# Amino acid replacements in a minibinder against a phage tail tube assembly chaperone

Target, a phage tail tube assembly chaperone from Limosilactobacillus (possibly a single domain): MEIYVKLFDKKFNVNVTNKVFRETMLAQKAFAEMNNTAGKSDAEIFDTSIAANKQAVNYLKDTLKLTKKQTDALDNMDFDETMSTANYVCYRAMGMSDEQIEAEKEKVAEDPKK

Starting binder, 88 residues: DDDDDDDIKELILELIDALIDLVDNNDDDEDAEEYKKEFLKGRDIIAKMDDDENDDDIEDFDDIQKIMQRFFKYLFREDFRRRRRRRR

Modelled complex:
């Protein structure tokens, strides 16, 4: 499938192979662990966040087949923006359309909770 | 090395277990019980995928994708809430 990735302002061809599927699950698992801070020390939270970022970077590199130049450029990009981009690619790889993703963002933004 | 299809199933189960743990630690969320029911239901479906007795009406990959999309939406909501509390 072809997806537009705002972070790079480019279209990428993504083939959802078994490897991409496994890496999508690994990236989401890393996100779940990063968000689950209860009972963890500050050091554990820090290590989990670094691991999640490393997983997100590897995921984008492998799934979008980034050039070395694009991969090096990730080192200069915002942490939260990189994580959001990895999540977006995960949703597209799992069959969500851009319309579905935007509808979900709007629904969550209107949520009065926290 | 040993490219076992059980590796994918195990990974999905590990992700669901991580999501169950996350929702358990988020117990002041009024929707937490409903999400946990969904995760447990999805976990049971995934665990039984290669069981011949339960091979009636699961459309392999599409069913897995739909289950995982629902779980990704929960995680997106929790990640967005966490970011919303931070500085812009």
């Amino acid at each position: 499938m072809e997806i537009y990735v705002k972070l790079f302002d480019k279209k990428f061809n993504v083939n959802v192979t078994n490897k991409v599927f496994r890496e999508t699950m690994l990236a989401q698992k890393a996100f779940a662990e990063m968000n689950n801070t209860a009972g963890k020390s500050d050091a554990e939270i820090f290590d989990t966040s670094i691991a999640a970022n490393k997983q997100a970077v590897n995921y984008l590199k492998d799934t979008l087949k980034l050039t070395k130049k694009q991969t090096d450029a990730l080192d200069n990009m915002d942490f939260d923006e990189t994580m959001s981009t990895a999540n977006y690619v995960c949703y597209r790889a799992m069959g969500m359309s851009d319309e579905q993703i935007e509808a979900e963002k709007e629904k969550v933004a209107e949520d009065p909770k926290k | 090395d040993d490219d076992d299809d059980d590796d994918i199933k195990e990974l999905i189960l590990e992700l669901i277990d991580a999501l169950i743990d996350l929702v358990d630690n988020n117990d002041d969320d009024e929707d937490a019980e409903e999400y946990k029911k969904e995760f447990l239901k999805g976990r049971d479906i995934i665990a039984k995928m290669d069981d011949d007795e339960n091979d009636d009406d699961i459309e392999d990959f599409d069913d897995i994708q739909k289950i995982m999309q629902r779980f990704f939406k929960y995680l997106f909501r929790e990640d967005f809430r966490r970011r919303r509390r931070r500085r812009r």

The site was largely helical. Binder helix 1 lay along the target from Asn18 to Ala38. Binder helix 3 covered the target's hydrophobic Phe21, Met25, Tyr91 and Met94 and reached its Glu104, Lys105 and Val108. All structures and binding effects reported here were computed, not measured. Each mutant was compared with the parent sequence, the best design up to that point.

## 1. Gln65Phe, Arg83Lys and Arg88Gln

Binder Gln65 touched target Met94, Arg83 touched target Asp80 and hydrogen-bonded to Ser84, and Arg88 had no stable contact. These replacements were predicted to impair binding. Phe65 still met Met94 and Gln88 stayed free, but Lys83 only grazed its target partners. The shorter lysine may have bonded less readily there, although its effect was not isolated.

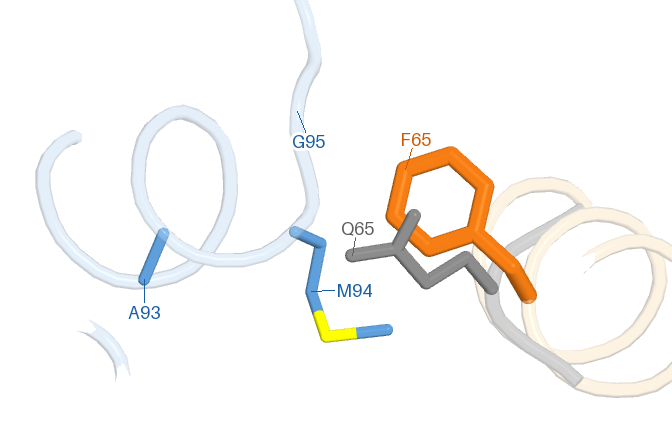
Gln65Phe near target Ala93, Met94 and Gly95, with the old side chain gray, the new one orange and target residues blue. The close-ups each come from a single predicted structure, whose polar contacts are dashed; some don't hold up in repeat predictions, and the text doesn't count them.

## 2. Glu14Arg, Phe72Met and Arg77His

Binder Glu14 and Arg77 formed salt bridges with target Lys29 and Asp111, respectively, while Phe72 touched target residues including Thr24, Met25, Tyr91 and Met94. The mutant was expected to bind less tightly than the parent sequence. Both bridges disappeared, Arg14 placed a positive charge beside Lys29, and Met72 lost Thr24 and Met25. Poorer charge pairing was a plausible cause.

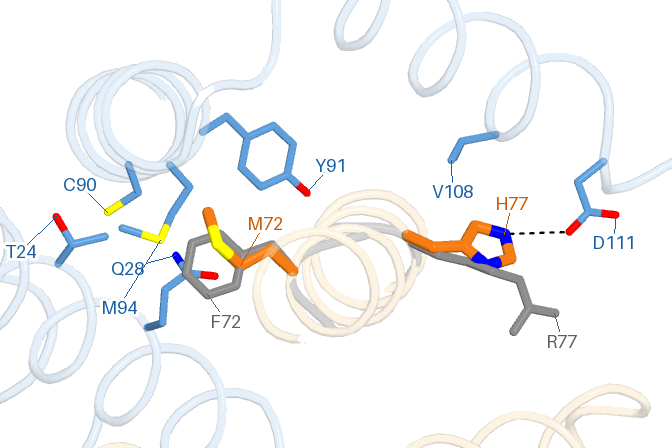
Phe72Met and Arg77His with target residues including Tyr91, Met94, Val108 and Asp111.

## 3. Ile64Met, Gln65Met and Arg77Ser

Binder Ile64 grazed target Phe21, Gln65 touched target Met94, and Arg77 met target Val108 and Asp111. The replacements loosened the predicted hold. Met65 gained Phe21, but Met64 had no stable partner, and Ser77 lost the salt bridge and scarcely reached Val108. Both mutants lacking Arg77 thus fared worse, suggesting that its length or charge mattered, though neither tested it alone.

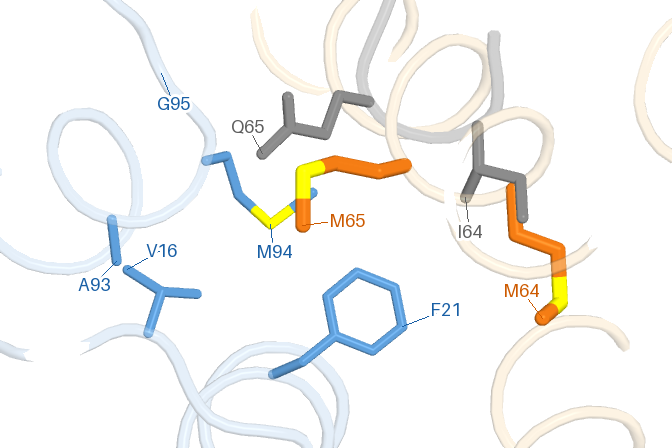
Gln65Met and Ile64Met near target Val16, Phe21 and Met94.

## 4. Phe76Ile, Glu78Gln and Phe80Leu

In binder helix 3, Phe76 touched target Tyr91, Glu104, Lys105 and Val108, Glu78 grazed target Asn35, and Phe80 touched target Val108 and Ala109. Predicted binding was enhanced, and this mutant became the parent sequence. On the target, Ile76 met Tyr91, Met96, Ile101 and Glu104, Leu80 met Lys105 and Val108, and Gln78 remained peripheral. Binder Asp79 gained a hydrogen bond to target Ser84. Smaller aliphatic side chains may have seated the helix better than aromatic rings, but no single replacement could be credited.

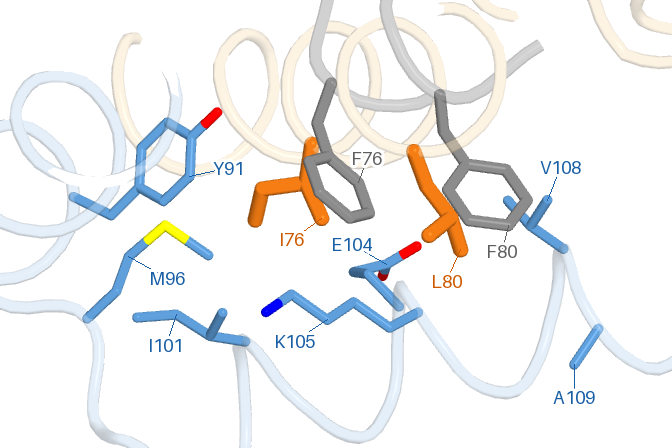
Phe76Ile and Phe80Leu with target residues including Tyr91, Ile101, Lys105 and Val108.

## 5. Asp4Ala and Glu30Gln

Binder Asp4, in helix 1, brushed target Arg22, while Glu30, in helix 2, had no lasting contact. The mutant was predicted to bind about as tightly as the parent sequence, which was kept. Neither new residue engaged the target, so these peripheral charges appeared dispensable.

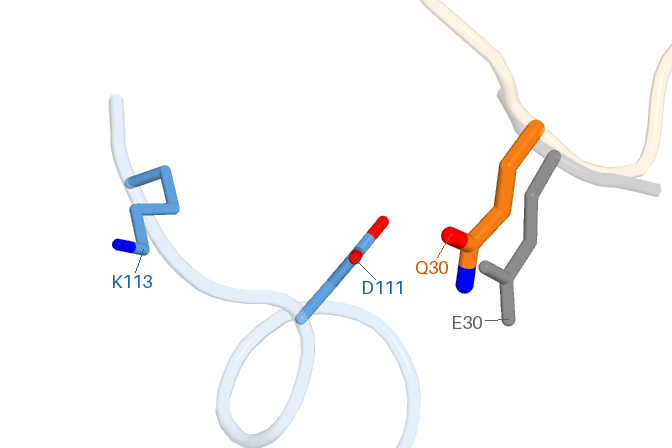
Glu30Gln with target Asp111 and Lys113.

## 6. Lys73Pro and Arg88Gln

Binder Lys73 lay against target Glu104, and the terminal Arg88 had no stable partner. The pair tightened the modelled hold and was carried forward. Pro73 still touched Glu104 and Gln88 remained free, while binder Asp21 and Asn26 gained hydrogen bonds to target Asn36, and Asn26 also to the target Ala38 backbone. Proline often bends a helix and may have adjusted the docking, but the two replacements were not separated.

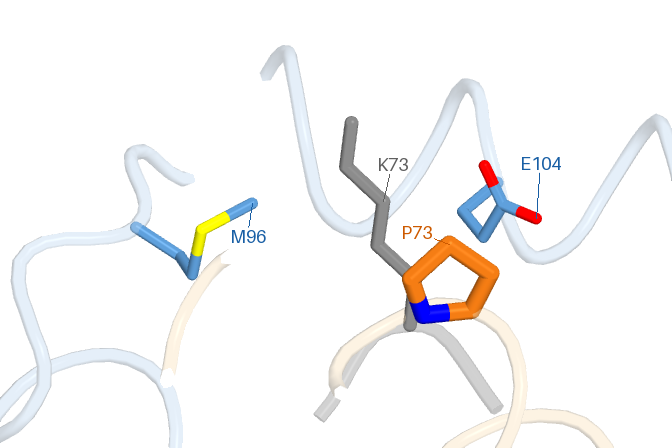
Lys73Pro beside target Met96 and Glu104.

## 7. Asp4Glu and Ile76His

Binder Asp4 now had no stable contact, whereas Ile76 touched target Tyr91, Glu104 and Lys105. Predicted binding was preserved, and the parent sequence stood. Glu4 formed a salt bridge with target Arg22, while His76 touched target Lys105 and Val108 but left Tyr91. A gain at one position may have offset a loss at the other.

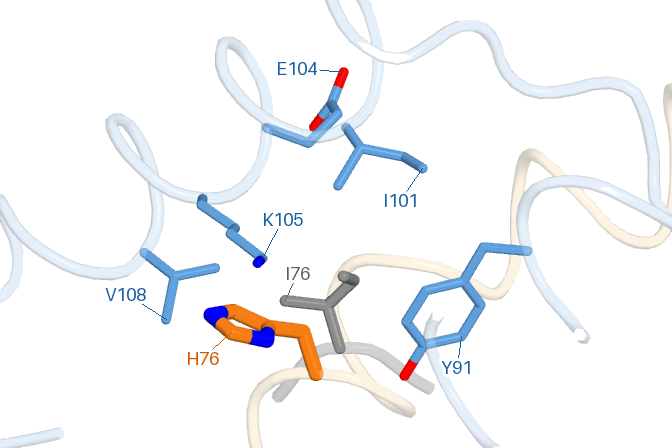
Ile76His among target Tyr91, Ile101, Glu104, Lys105 and Val108.

## 8. Phe72Ile

In this parent sequence, binder Phe72 rested against target Tyr91 and Met96. The mutant was computed to bind more tightly and became the new parent sequence. Ile72 kept those partners and added target Met94, while binder Leu75 gained target Gln28. With only one replacement, the benefit belonged to isoleucine, whose compact, branched side chain probably fitted this hydrophobic patch better than the ring.

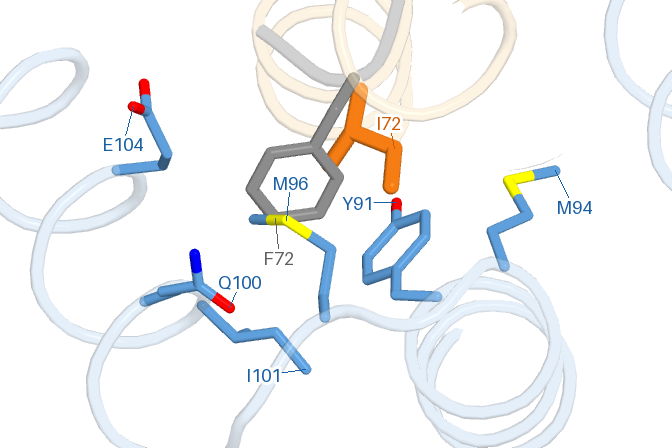
Phe72Ile with target residues including Tyr91, Met94 and Met96.

## 9. Asp7Glu, Gln65Phe and Ile76His

Binder Asp7 had no stable contact, Gln65 hydrogen-bonded to the target Ala93 backbone and touched Met94, and Ile76 met target Tyr91, Glu104, Lys105 and Val108. The replacements left the predicted hold far looser. Glu7 stayed free, Phe65 traded the hydrogen bond for contact with target Phe21 and Gly95, and His76 gained target Ile101 but lost Glu104 and Val108. Between them, binder Met68 and Gln69 lost target Met94 and Met96, respectively, suggesting that helix 3 was less well seated.

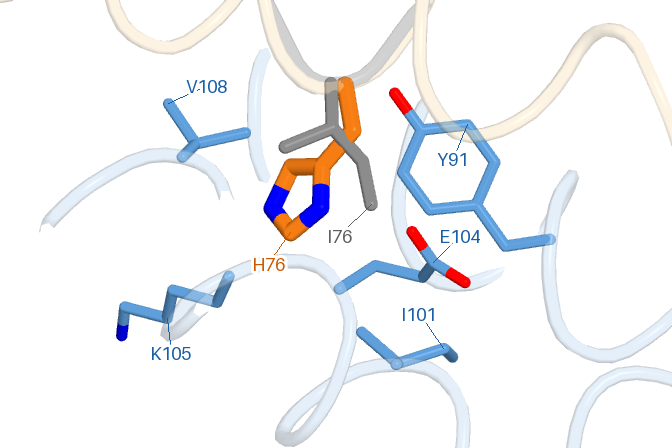
Ile76His with target Tyr91, Ile101, Glu104, Lys105 and Val108.

## 10. Tyr35Gly

Binder Tyr35, in helix 2, made no lasting contact with the target. Its replacement was predicted to impair binding. Gly35 made none either, and small shifts along helix 1 did not explain the result. Glycine favors helices poorly, and removing the ring may have destabilized the binder's own fold.

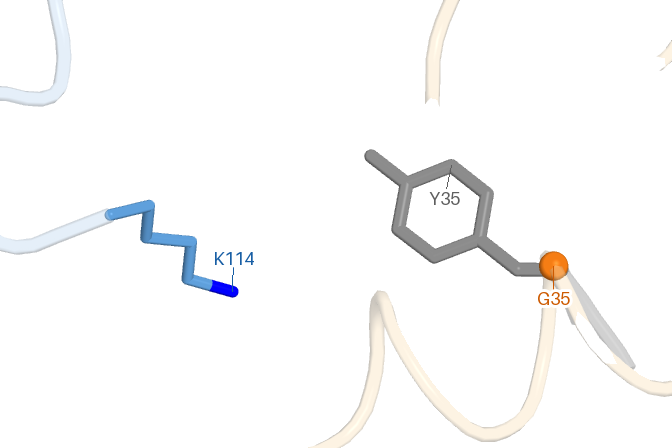
Tyr35Gly with target Lys114.

## 11. Met68Gln

Binder Met68 lay against target Met25 and Met94. The mutant was expected to bind less tightly than the parent sequence. Gln68 touched target Phe21 and Met94 but lost Met25. A polar amide probably suited this hydrophobic surface less well than methionine of similar size.

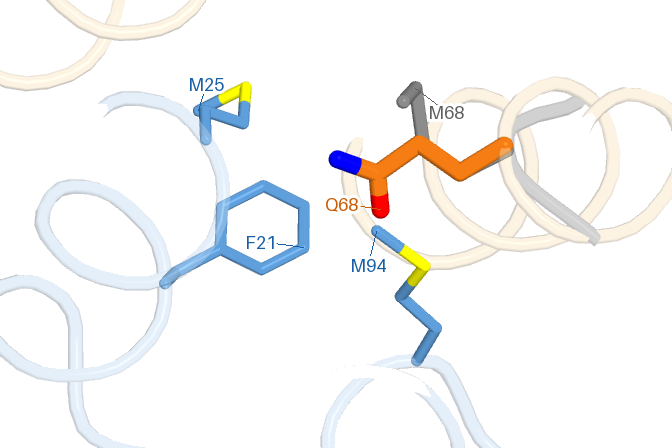
Met68Gln among target Phe21, Met25 and Met94.

## 12. Gln65Phe and Ile76His

Binder Gln65 engaged target Ala93 and Met94, and Ile76 lay between target Tyr91 and Val108. Together the replacements greatly loosened the predicted hold, so Asp7Glu had not been needed for the drop in mutant 9. Phe65 met target Phe21 and Met94, and His76 formed hydrogen bonds with target Tyr91 and Ile101 but left Lys105 and Val108. Binder Met68 and Gln69 again lost target Met94 and Met96, a disturbance that the new bonds apparently could not offset.

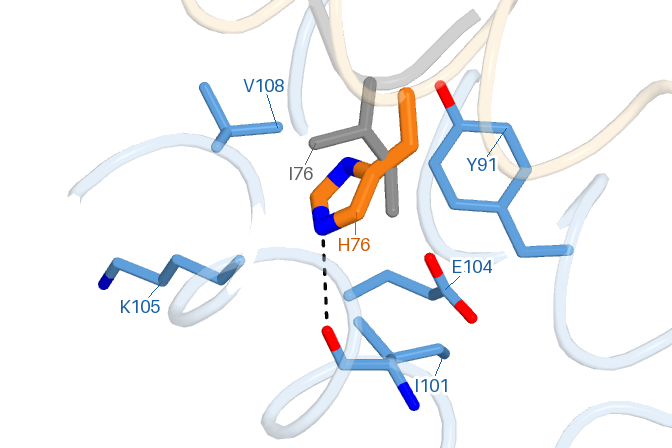
Ile76His near target Tyr91, Ile101, Glu104, Lys105 and Val108.

## 13. Asp4Glu and Gln65Phe

Binder Asp4 had no stable partner, and Gln65 bonded to the target Ala93 backbone beside Met94. Predicted binding was essentially preserved, and neither replacement was retained. Glu4 formed no salt bridge this time. Phe65 lost the hydrogen bond but gained target Phe21, apparently an even exchange when Ile76 remained in the binder.

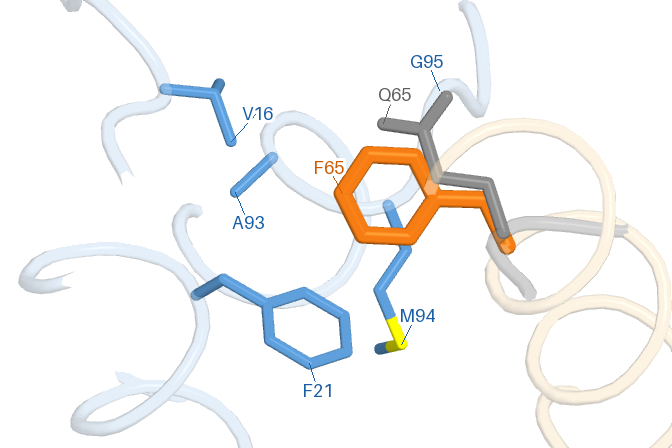
Gln65Phe with target residues including Phe21, Ala93 and Met94.

## 14. Ile76His and Arg85His

Binder Ile76 touched target Tyr91, Glu104, Lys105 and Val108, while Arg85 brushed target Asn35 and Thr37. The mutant was predicted to bind less tightly than the parent sequence. His85 had no stable contact. His76 kept Lys105 and Val108 and hydrogen-bonded to Tyr91 but no longer packed against it, and binder Pro73 also lost target Glu104. The more polar histidine may have fitted poorly here.

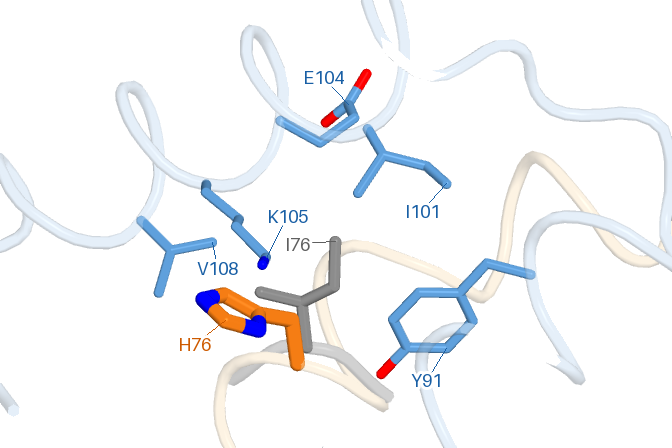
Ile76His beside target Tyr91, Ile101, Glu104, Lys105 and Val108.

## 15. Arg85His

Binder Arg85 lay at the fringe, near target Asn35 and Thr37. Its replacement left the modelled hold about as it was, and the parent sequence was kept. His85 lost even these faint contacts, which pointed to Ile76His as the cost in mutant 14. Histidine had been tolerated in mutant 7, alongside Glu4 and Phe72, so its effect seemed to depend on the surrounding binder sequence.

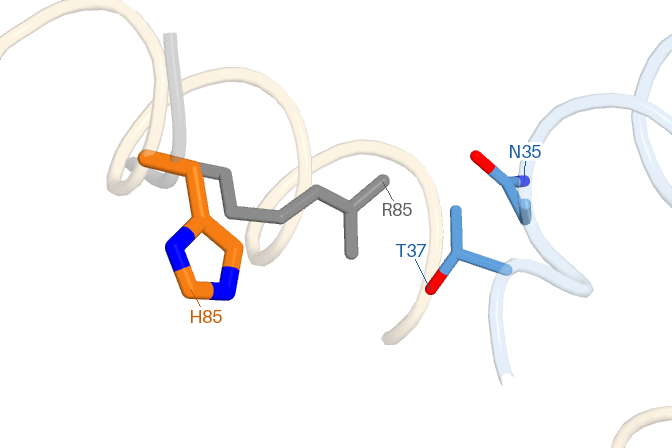
Arg85His near target Asn35 and Thr37.

## 16. Ala18Gly, Gln65Thr and Arg85Lys

Binder Ala18 grazed target Ala32, Gln65 engaged target Ala93 and Met94, and Arg85 brushed target Asn35 and Thr37. Predicted binding was preserved, and the parent sequence stood. Gly18 and Lys85 had no stable partners, while Thr65 kept Met94 without the Ala93 hydrogen bond. That bond again appeared dispensable.

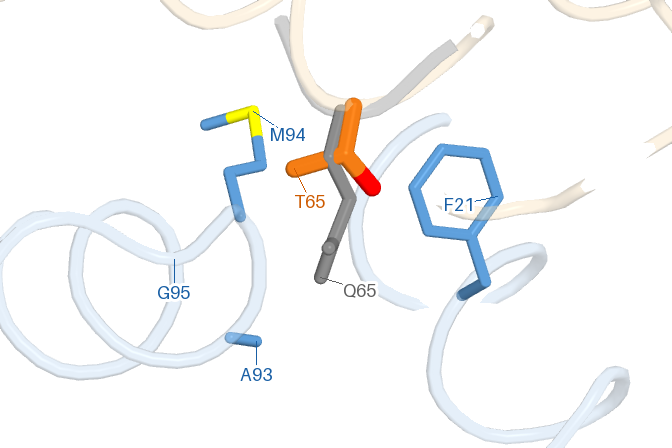
Gln65Thr with target Phe21, Ala93, Met94 and Gly95.

## Final design and requirements of the site

The best design overall was mutant 8: DDDDDDDIKELILELIDALIDLVDNNDDDEDAEEYKKEFLKGRDIIAKMDDDENDDDIEDFDDIQKIMQRFIPYLIRQDLRRRRRRRQ

It carried Phe72Ile, Lys73Pro, Phe76Ile, Glu78Gln, Phe80Leu and Arg88Gln. Its interface was modelled with confidence, and it was predicted to bind far better than the starting binder.

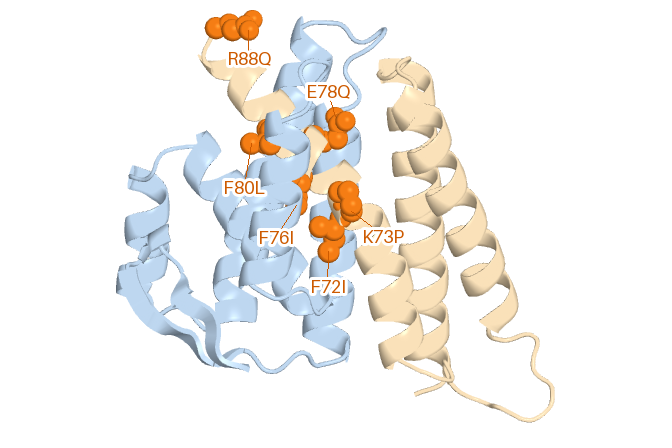
The final complex, with the target pale blue, the binder pale orange and side chains that differ from the start as orange spheres.

The predictions favored an aliphatic face on binder helix 3: Met68 against target Met25 and Met94, Ile72 against target Tyr91, Met94 and Met96, and Ile76 and Leu80 toward target Val108. Isoleucine was preferred to phenylalanine at 72, whereas Ile76, Leu80 and Pro73 were supported only in combination with other replacements. On helix 1, Ile8, Leu11, Ile12 and Leu15 covered the target helix around Met25, although they were never varied.

Polar contacts bordered this core. Binder Glu14 paired with target Lys29, binder Asp21, Asn25 and Asn26 bonded to target Asn36, and binder Arg82, Arg83 and Arg86 met target Asp80 and Glu81. Binder positions 4, 30 and 85 tolerated change, as did 65 in some combinations.

The predictions disfavored glutamine at binder position 68, glycine at 35 and, in the final sequence, histidine at 76, especially together with Phe65. Less conclusively, they favored keeping Glu14, Arg77 and Arg83.